User: The target is a MarR family transcriptional regulator from Vibrio.

Target sequence: MASKKDLVDVMKSRRRLWSPSELCDELGIHVCDLVRLVKAARRSGVDVRHESSELTGFSSKYWLAEGVEC

Starting minibinder: DIMLEREFEKFSDEELKIMGQVMISMFREWIRAARYWSPAMRRKIRNELRHAKALVAVMRRRGGRLARLGNRLNRVKDRLQRLVNQ

Predicted complex (target, then binder):
Amino acid sequence: MASKKDLVDVMKSRRRLWSPSELCDELGIHVCDLVRLVKAARRSGVDVRHESSELTGFSSKYWLAEGVEC
Amino acid sequence: DIMLEREFEKFSDEELKIMGQVMISMFREWIRAARYWSPAMRRKIRNELRHAKALVAVMRRRGGRLARLGNRLNRVKDRLQRLVNQ
């Protein structure tokens, strides 16, 4: 199964808003795995953002905060 | 599926909320693209529907706002299930 490093590497490869299905497809994982990997990445200090309010049209989006470097 | 429910029970209420929001978003995307589903995509969708059923059950047991979100997920899940069964 993909690791938190794999998640961060994918998100660093393109700095954009990611849909959950894009991340799951890229990593070959299910949504429950995605939630676990995001939590693990955050615990290791990576600022992974998630939004599903009217700012994203009530669509879930993930992105790396601007301070996260490759 | 009792094993999937056990896995979902390990998550906090906040984590379950995020998972529910994420699944609703994914399922809506898949519903919009239903005319283009491959057989592989149909198998993936059926597996995710199995996960969603377990997640709904856990969210309903937690009660309150999570139960309300679980009911919303269940409605989208049922719509997706009907499409994949066609």
């Amino acid at each position: 199964m993909a690791s938190k490093k794999d998640l961060v590497d994918v998100m660093k490869s393109r700095r954009r808003l990611w849909s959950p299905s894009e991340l799951c497809d890229e990593l070959g994982i299910h949504v429950c795995d995605l939630v676990r990997l995001v939590k693990a990445a955050r615990r290791s200090g990576v600022d992974v953002r998630h939004e599903s309010s009217e700012l994203t049209g009530f669509s879930s989006k993930y992105w790396l905060a601007e301070g996260v470097e490759c | 599926d009792i094993m999937l429910e056990r896995e979902f029970e390990k998550f906090s209420d906040e984590e379950l909320k995020i998972m529910g929001q994420v699944m609703i978003s994914m399922f809506r995307e898949w519903i919009r693209a239903a005319r283009y589903w491959s057989p592989a995509m149909r198998r993936k969708i059926r597996n995710e529907l199995r996960h969603a059923k377990a997640l709904v059950a856990v969210m309903r047991r937690r009660g309150g706002r999570l139960a309300r979100l679980g009911n919303r997920l269940n409605r989208v899940k049922d719509r997706l299930q009907r499409l994949v069964n066609q």

All structures and binding outcomes here are predicted, not measured. In the first round, is the prediction a gain, a loss or no change from the binder mutation Glu48Lys?

Reply: A large predicted loss. Glu48, on the binder's third helix, lies against target His30 and hydrogen-bonds to it. With lysine, no reliable complex emerges, and the contacts alone don't explain so steep a drop.

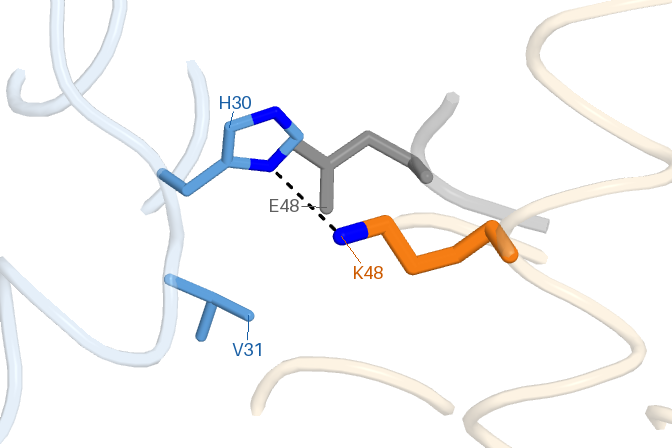
Glu48Lys, with the old side chain gray, the new one orange, and target His30 and Val31 blue. These views use one predicted model apiece and draw its polar contacts as dashes; the text goes by what most predictions agree on, which may be fewer bonds.

User: Does Lys44Met strengthen predicted binding?

Reply: No, predicted binding gets weaker. Lys44, also on helix 3, forms a salt bridge with target Asp25. Neutral methionine cannot pair with that charge, which may be why the binder's placement becomes uncertain.

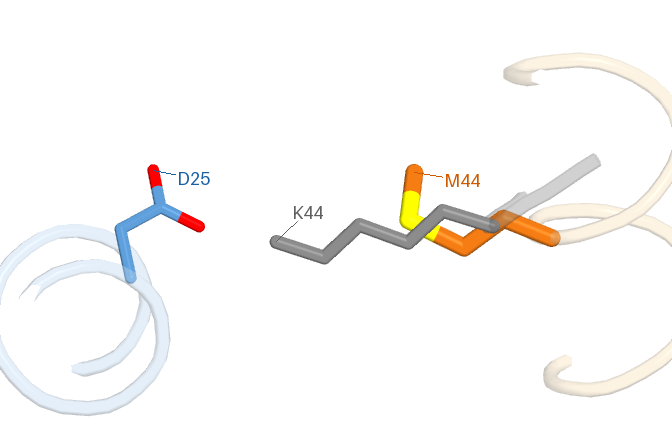
Lys44Met beside target Asp25.

User: Up, down or flat: modelled binding after Val22Phe?

Reply: Far down in the model. Val22, on helix 2, nestles against target Pro20 and Val31. A phenyl ring is probably too bulky for that space, and the variant has no dependable pose.

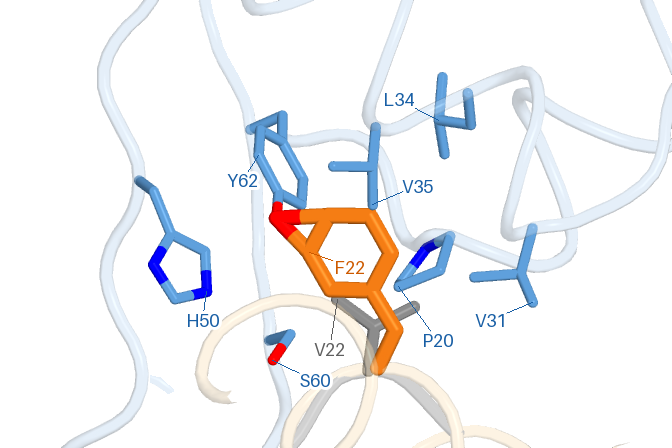
Val22Phe among target Pro20, Val31, His50 and Tyr62.

User: Would dropping Ile18Tyr from the panel mean missing a better binder?

Reply: No, drop it; predicted binding declines sharply. Ile18, on helix 2, only grazes target Val35, His50 and Tyr62. Tyrosine leaves the docking unresolved, perhaps because its ring needs more room.

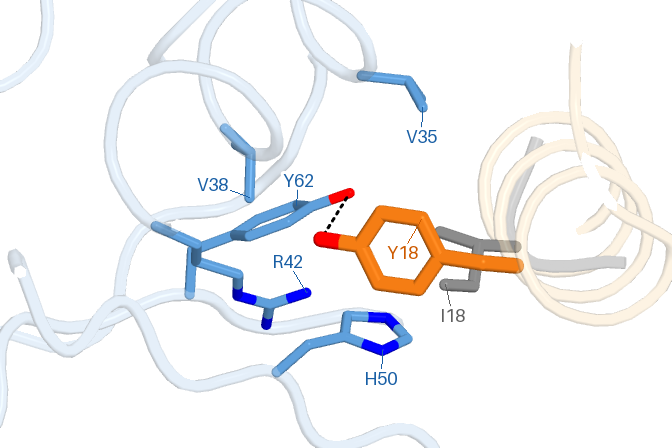
Ile18Tyr near target Val35, His50 and Tyr62.

User: Is Gln21Thr expected to enhance or reduce affinity?

Reply: It is expected to do neither. Gln21, on helix 2, hydrogen-bonds to target Ser52, which the shorter threonine hardly reaches. That bond seems to contribute little.

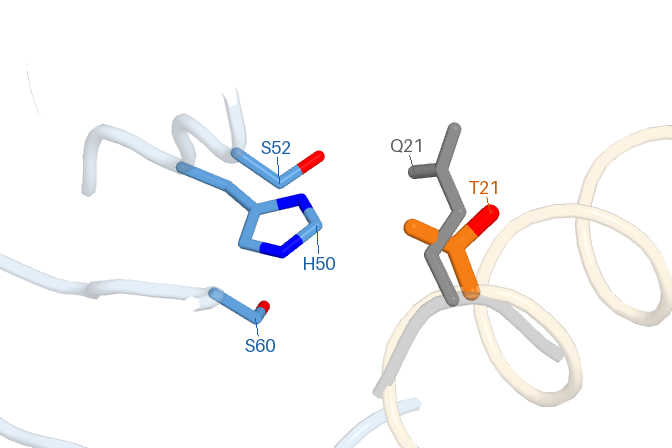
Gln21Thr with target His50, Ser52 and Ser60.

User: Would Val22Tyr count as affinity-maturing?

Reply: No, it erodes predicted affinity. Valine's fit against target Pro20 and Val31 gives way to an uncertain pose. As with phenylalanine, the ring probably crowds the site.

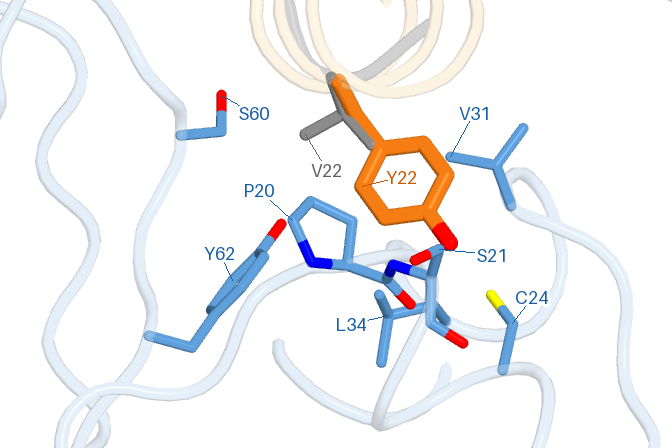
Val22Tyr overlaid on the parent's pose, with target Pro20, Val31 and Tyr62.

User: Gain, loss or no change from Gln21Leu?

Reply: No predicted change. Leucine gives up the hydrogen bond to target Ser52 and merely brushes that residue and Ser60, again suggesting the bond is dispensable.

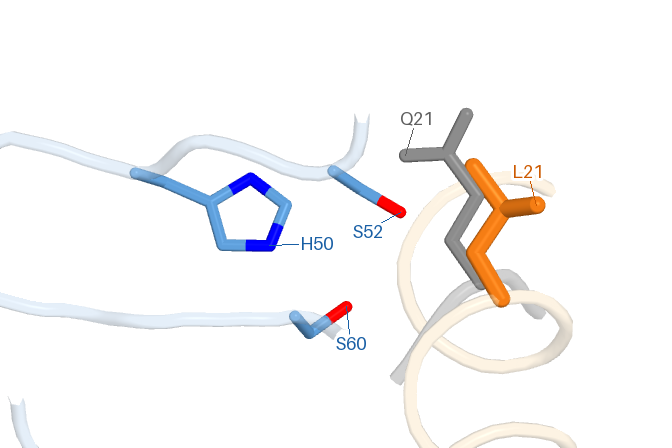
Gln21Leu near target His50, Ser52 and Ser60.

User: Does Glu48Thr strengthen binding in the model?

Reply: No, modelled binding stays about the same. Threonine loses the hydrogen bond and most of the packing with target His30, so glutamate's hold there appears unnecessary.

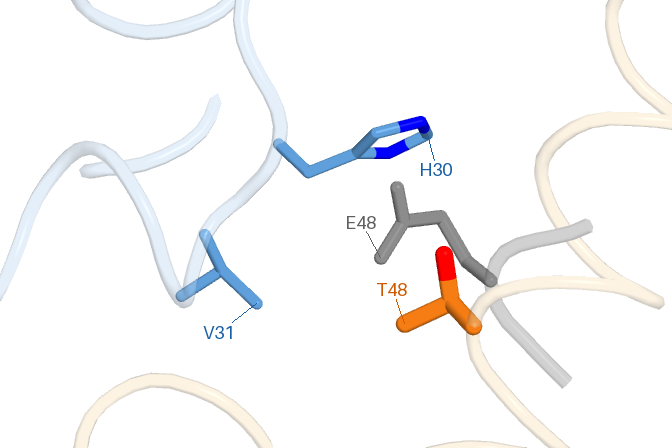
Glu48Thr beside target His30 and Val31.

User: Is predicted binding up, down or flat after Met26Leu?

Reply: It is predicted to go down. Met26, on helix 2, rests on target Pro20, Ser21 and Val31. The leucine variant cannot be placed reliably; its shorter, branched side chain may follow that surface less well than flexible methionine.

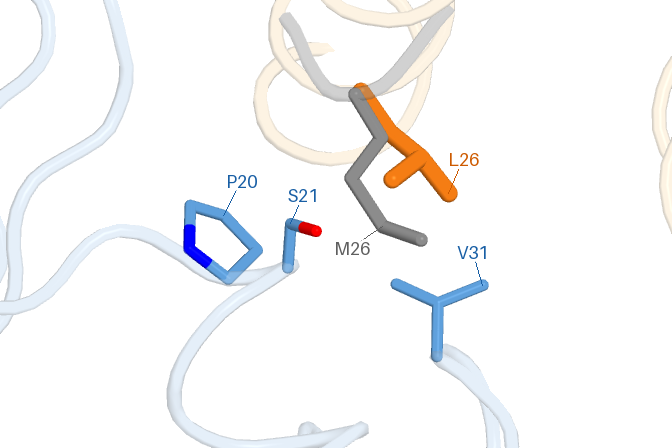
Met26Leu with target Pro20, Ser21 and Val31.

User: Would dropping Met19Leu mean missing a better binder?

Reply: Yes, keep it; it is predicted to bind better. On helix 2, leucine retains methionine's contacts with target Cys32 and Val35 and adds Val31, so its branched shape seems to suit this hydrophobic patch. Binder Ser25 also gains packing against target Ser59. Met19Leu enters the parent sequence.

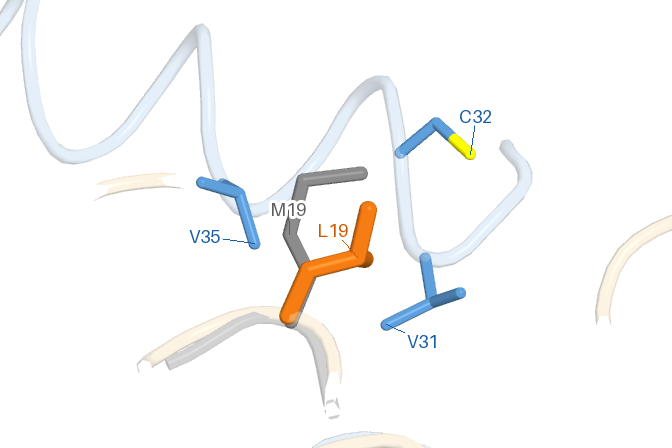
Met19Leu with target Val31, Cys32 and Val35.

User: Is Val22Asp expected to be affinity-enhancing or affinity-reducing?

Reply: It is expected to be strongly enhancing. Aspartate preserves the packing that valine now has with target Pro20, Val31 and Tyr62, and adds hydrogen bonds to His50, Ser60 and Tyr62. A compact carboxylate apparently satisfies polar groups that valine cannot. Binder Glu15 and Ile18 also settle against target Val35 and His50, respectively. Val22Asp joins Met19Leu in the parent sequence.

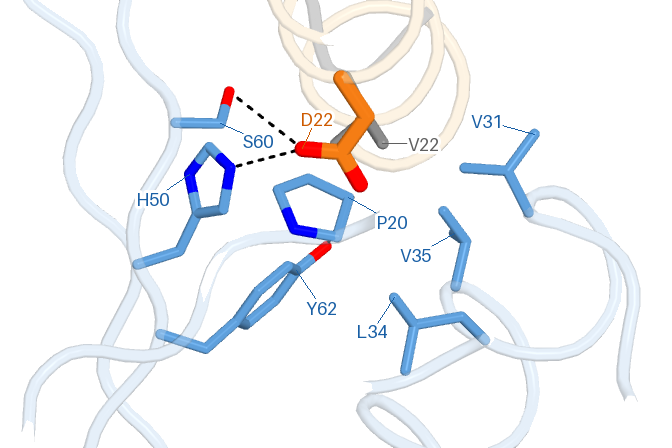
Val22Asp among target Pro20, Val31, His50, Ser60 and Tyr62.

User: Would Asp22Gln be an affinity-maturing mutation?

Reply: No, it severely erodes predicted affinity. Glutamine still bonds to target Tyr62 and reaches the Val31 backbone, but loses the bonds to His50 and Ser60 and the packing on Val31. Binder Met26 also slips off target Pro20. The longer, neutral side chain seems a poor fit.

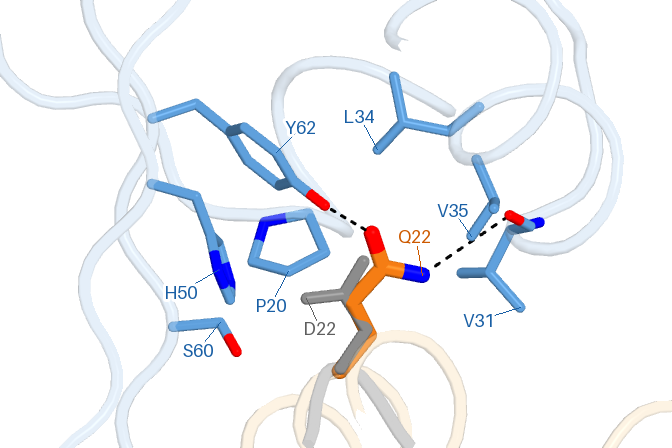
Asp22Gln among target Val31, His50, Ser60 and Tyr62.

User: Gain, loss or no change from Leu19Lys?

Reply: A large predicted loss, with no trustworthy pose. Leucine covers target Val31, Cys32 and Val35, and burying a charge against those residues is likely costly.

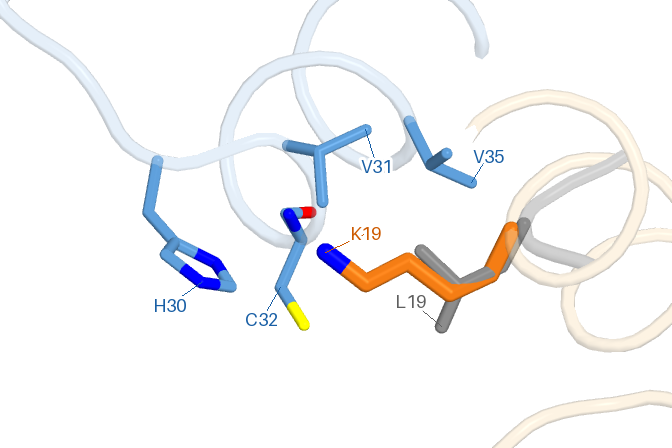
Leu19Lys overlaid on the parent's pose, with target Val31, Cys32 and Val35.

User: Does Asp22Asn strengthen computed binding?

Reply: No, computed binding weakens. Asparagine keeps the packing and the hydrogen bonds to target Ser60 and Tyr62, but loses the one to His50. Since the two side chains are nearly the same size, that bond or the negative charge probably matters.

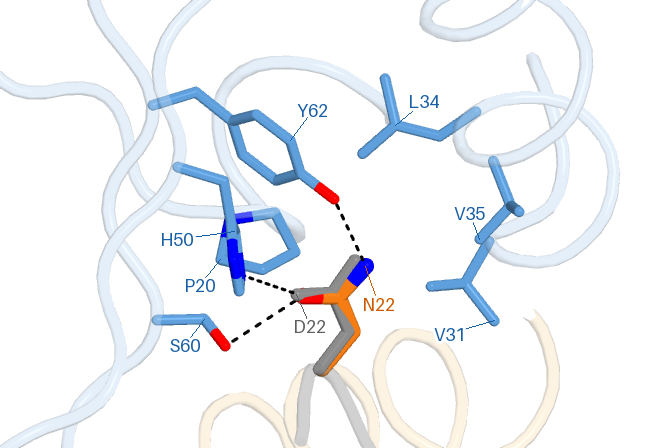
Asp22Asn with target His50, Ser60 and Tyr62.

User: Up, down or flat: predicted binding after Glu48Arg?

Reply: The prediction is flat. Like glutamate, arginine leans on target His30 and hydrogen-bonds to it. Positive charge alone therefore seems not to explain the lysine result, although the parent sequence differs between those rounds.

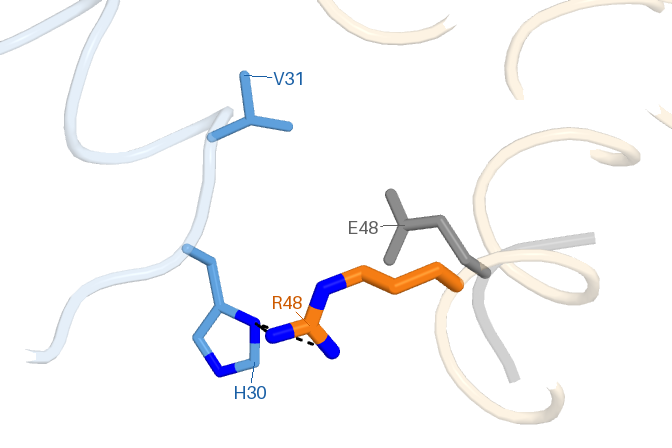
Glu48Arg beside target His30 and Val31.

User: If I drop Glu48Tyr, do I miss a better binder?

Reply: Yes, keep it; predicted binding improves. Tyrosine trades the hydrogen bond with target His30 for one to the Val31 backbone and packs against both residues. Its ring plausibly covers more surface while positioning the hydroxyl. Glu48Tyr is added to the parent sequence.

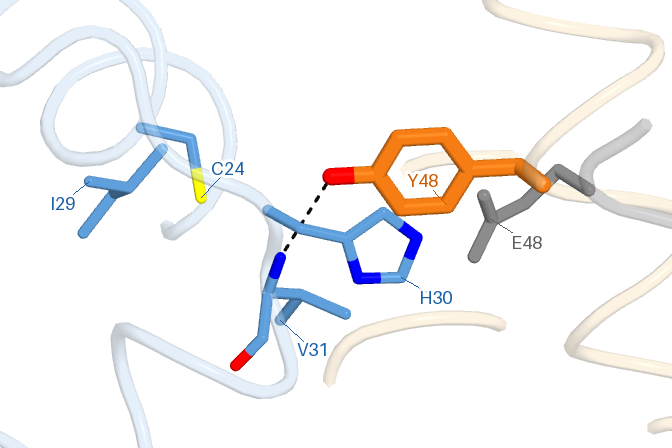
Glu48Tyr with target Cys24, Ile29, His30 and Val31.

User: Should I expect Ile18Thr to enhance or reduce affinity?

Reply: Neither is expected. Threonine sits against target His50 as isoleucine does, so a smaller branched side chain appears sufficient.

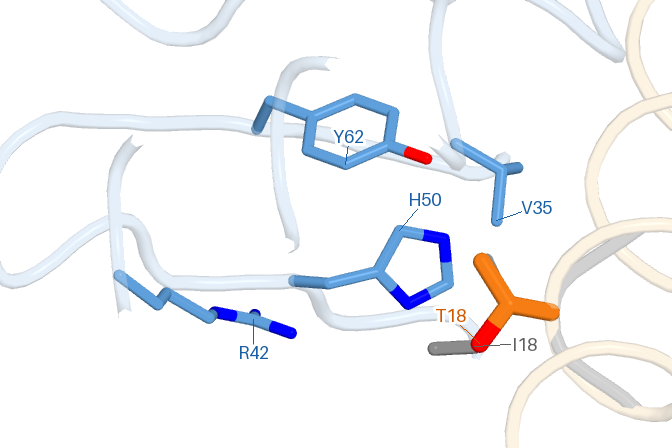
Ile18Thr near target Val35, Arg42, His50 and Tyr62.

User: Would Ser25Asp be considered affinity-maturing?

Reply: No, predicted affinity stays flat. At this helix 2 position, both residues contact target Ser59 and Ser60 and hydrogen-bond to the Ser60 backbone. Binder Asp22 loses a backbone hydrogen bond to target Ser60 at no apparent cost. The parent sequence keeps serine.

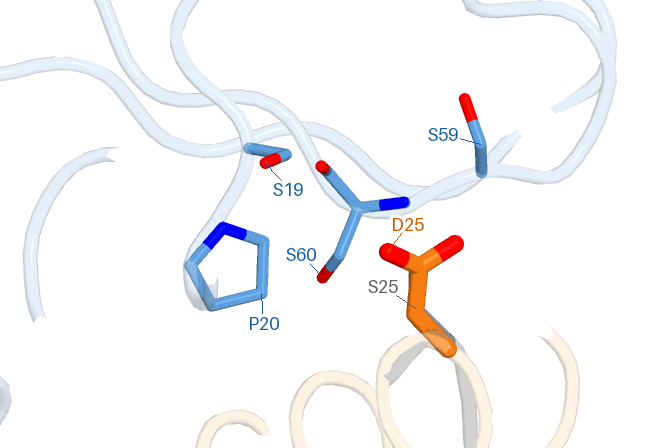
Ser25Asp beside target Ser59 and Ser60.

User: Which design is best overall?

Reply: Met19Leu+Val22Asp+Glu48Tyr, which has a confidently modelled interface and is predicted to bind far better than the start.

Its sequence: DIMLEREFEKFSDEELKILGQDMISMFREWIRAARYWSPAMRRKIRNYLRHAKALVAVMRRRGGRLARLGNRLNRVKDRLQRLVNQ

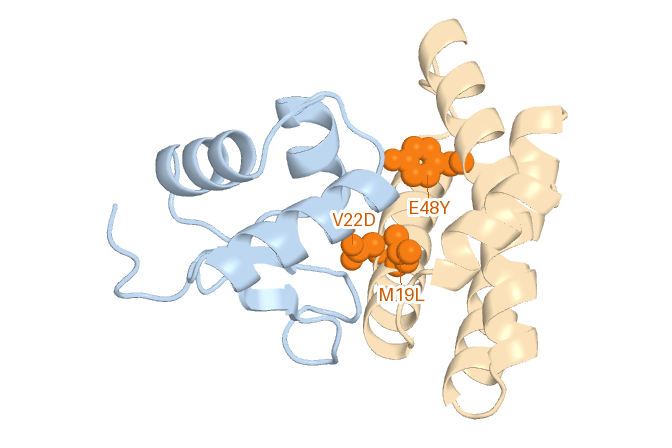
The final complex, with the target pale blue, the binder pale orange, and the Met19Leu+Val22Asp+Glu48Tyr side chains as orange spheres.

User: What does this target want from a binder?

Reply: The predictions favor a helix 2 that combines close packing with a short, charged anchor. Aspartate is the best residue tried at binder position 22, where it bonds to target His50, Ser60 and Tyr62. Nearby, leucine at 19 suits the target's Val31, Cys32 and Val35 patch, and methionine at 26 suits its Pro20 and Val31.

On helix 3, they favor lysine at 44 opposite target Asp25, and tyrosine at 48 against target His30 and Val31. Binder Glu7 and Glu15 form salt bridges with target Arg36 and Lys39, while binder Phe8 and Phe11 add packing, though no round tests these positions.

The binder tolerates threonine at 18, threonine or leucine at 21, and aspartate at 25, without predicted gain. The predictions argue against aromatic rings at 22, amides in place of its aspartate, tyrosine at 18, lysine at 19 or 48, leucine at 26 and methionine at 44.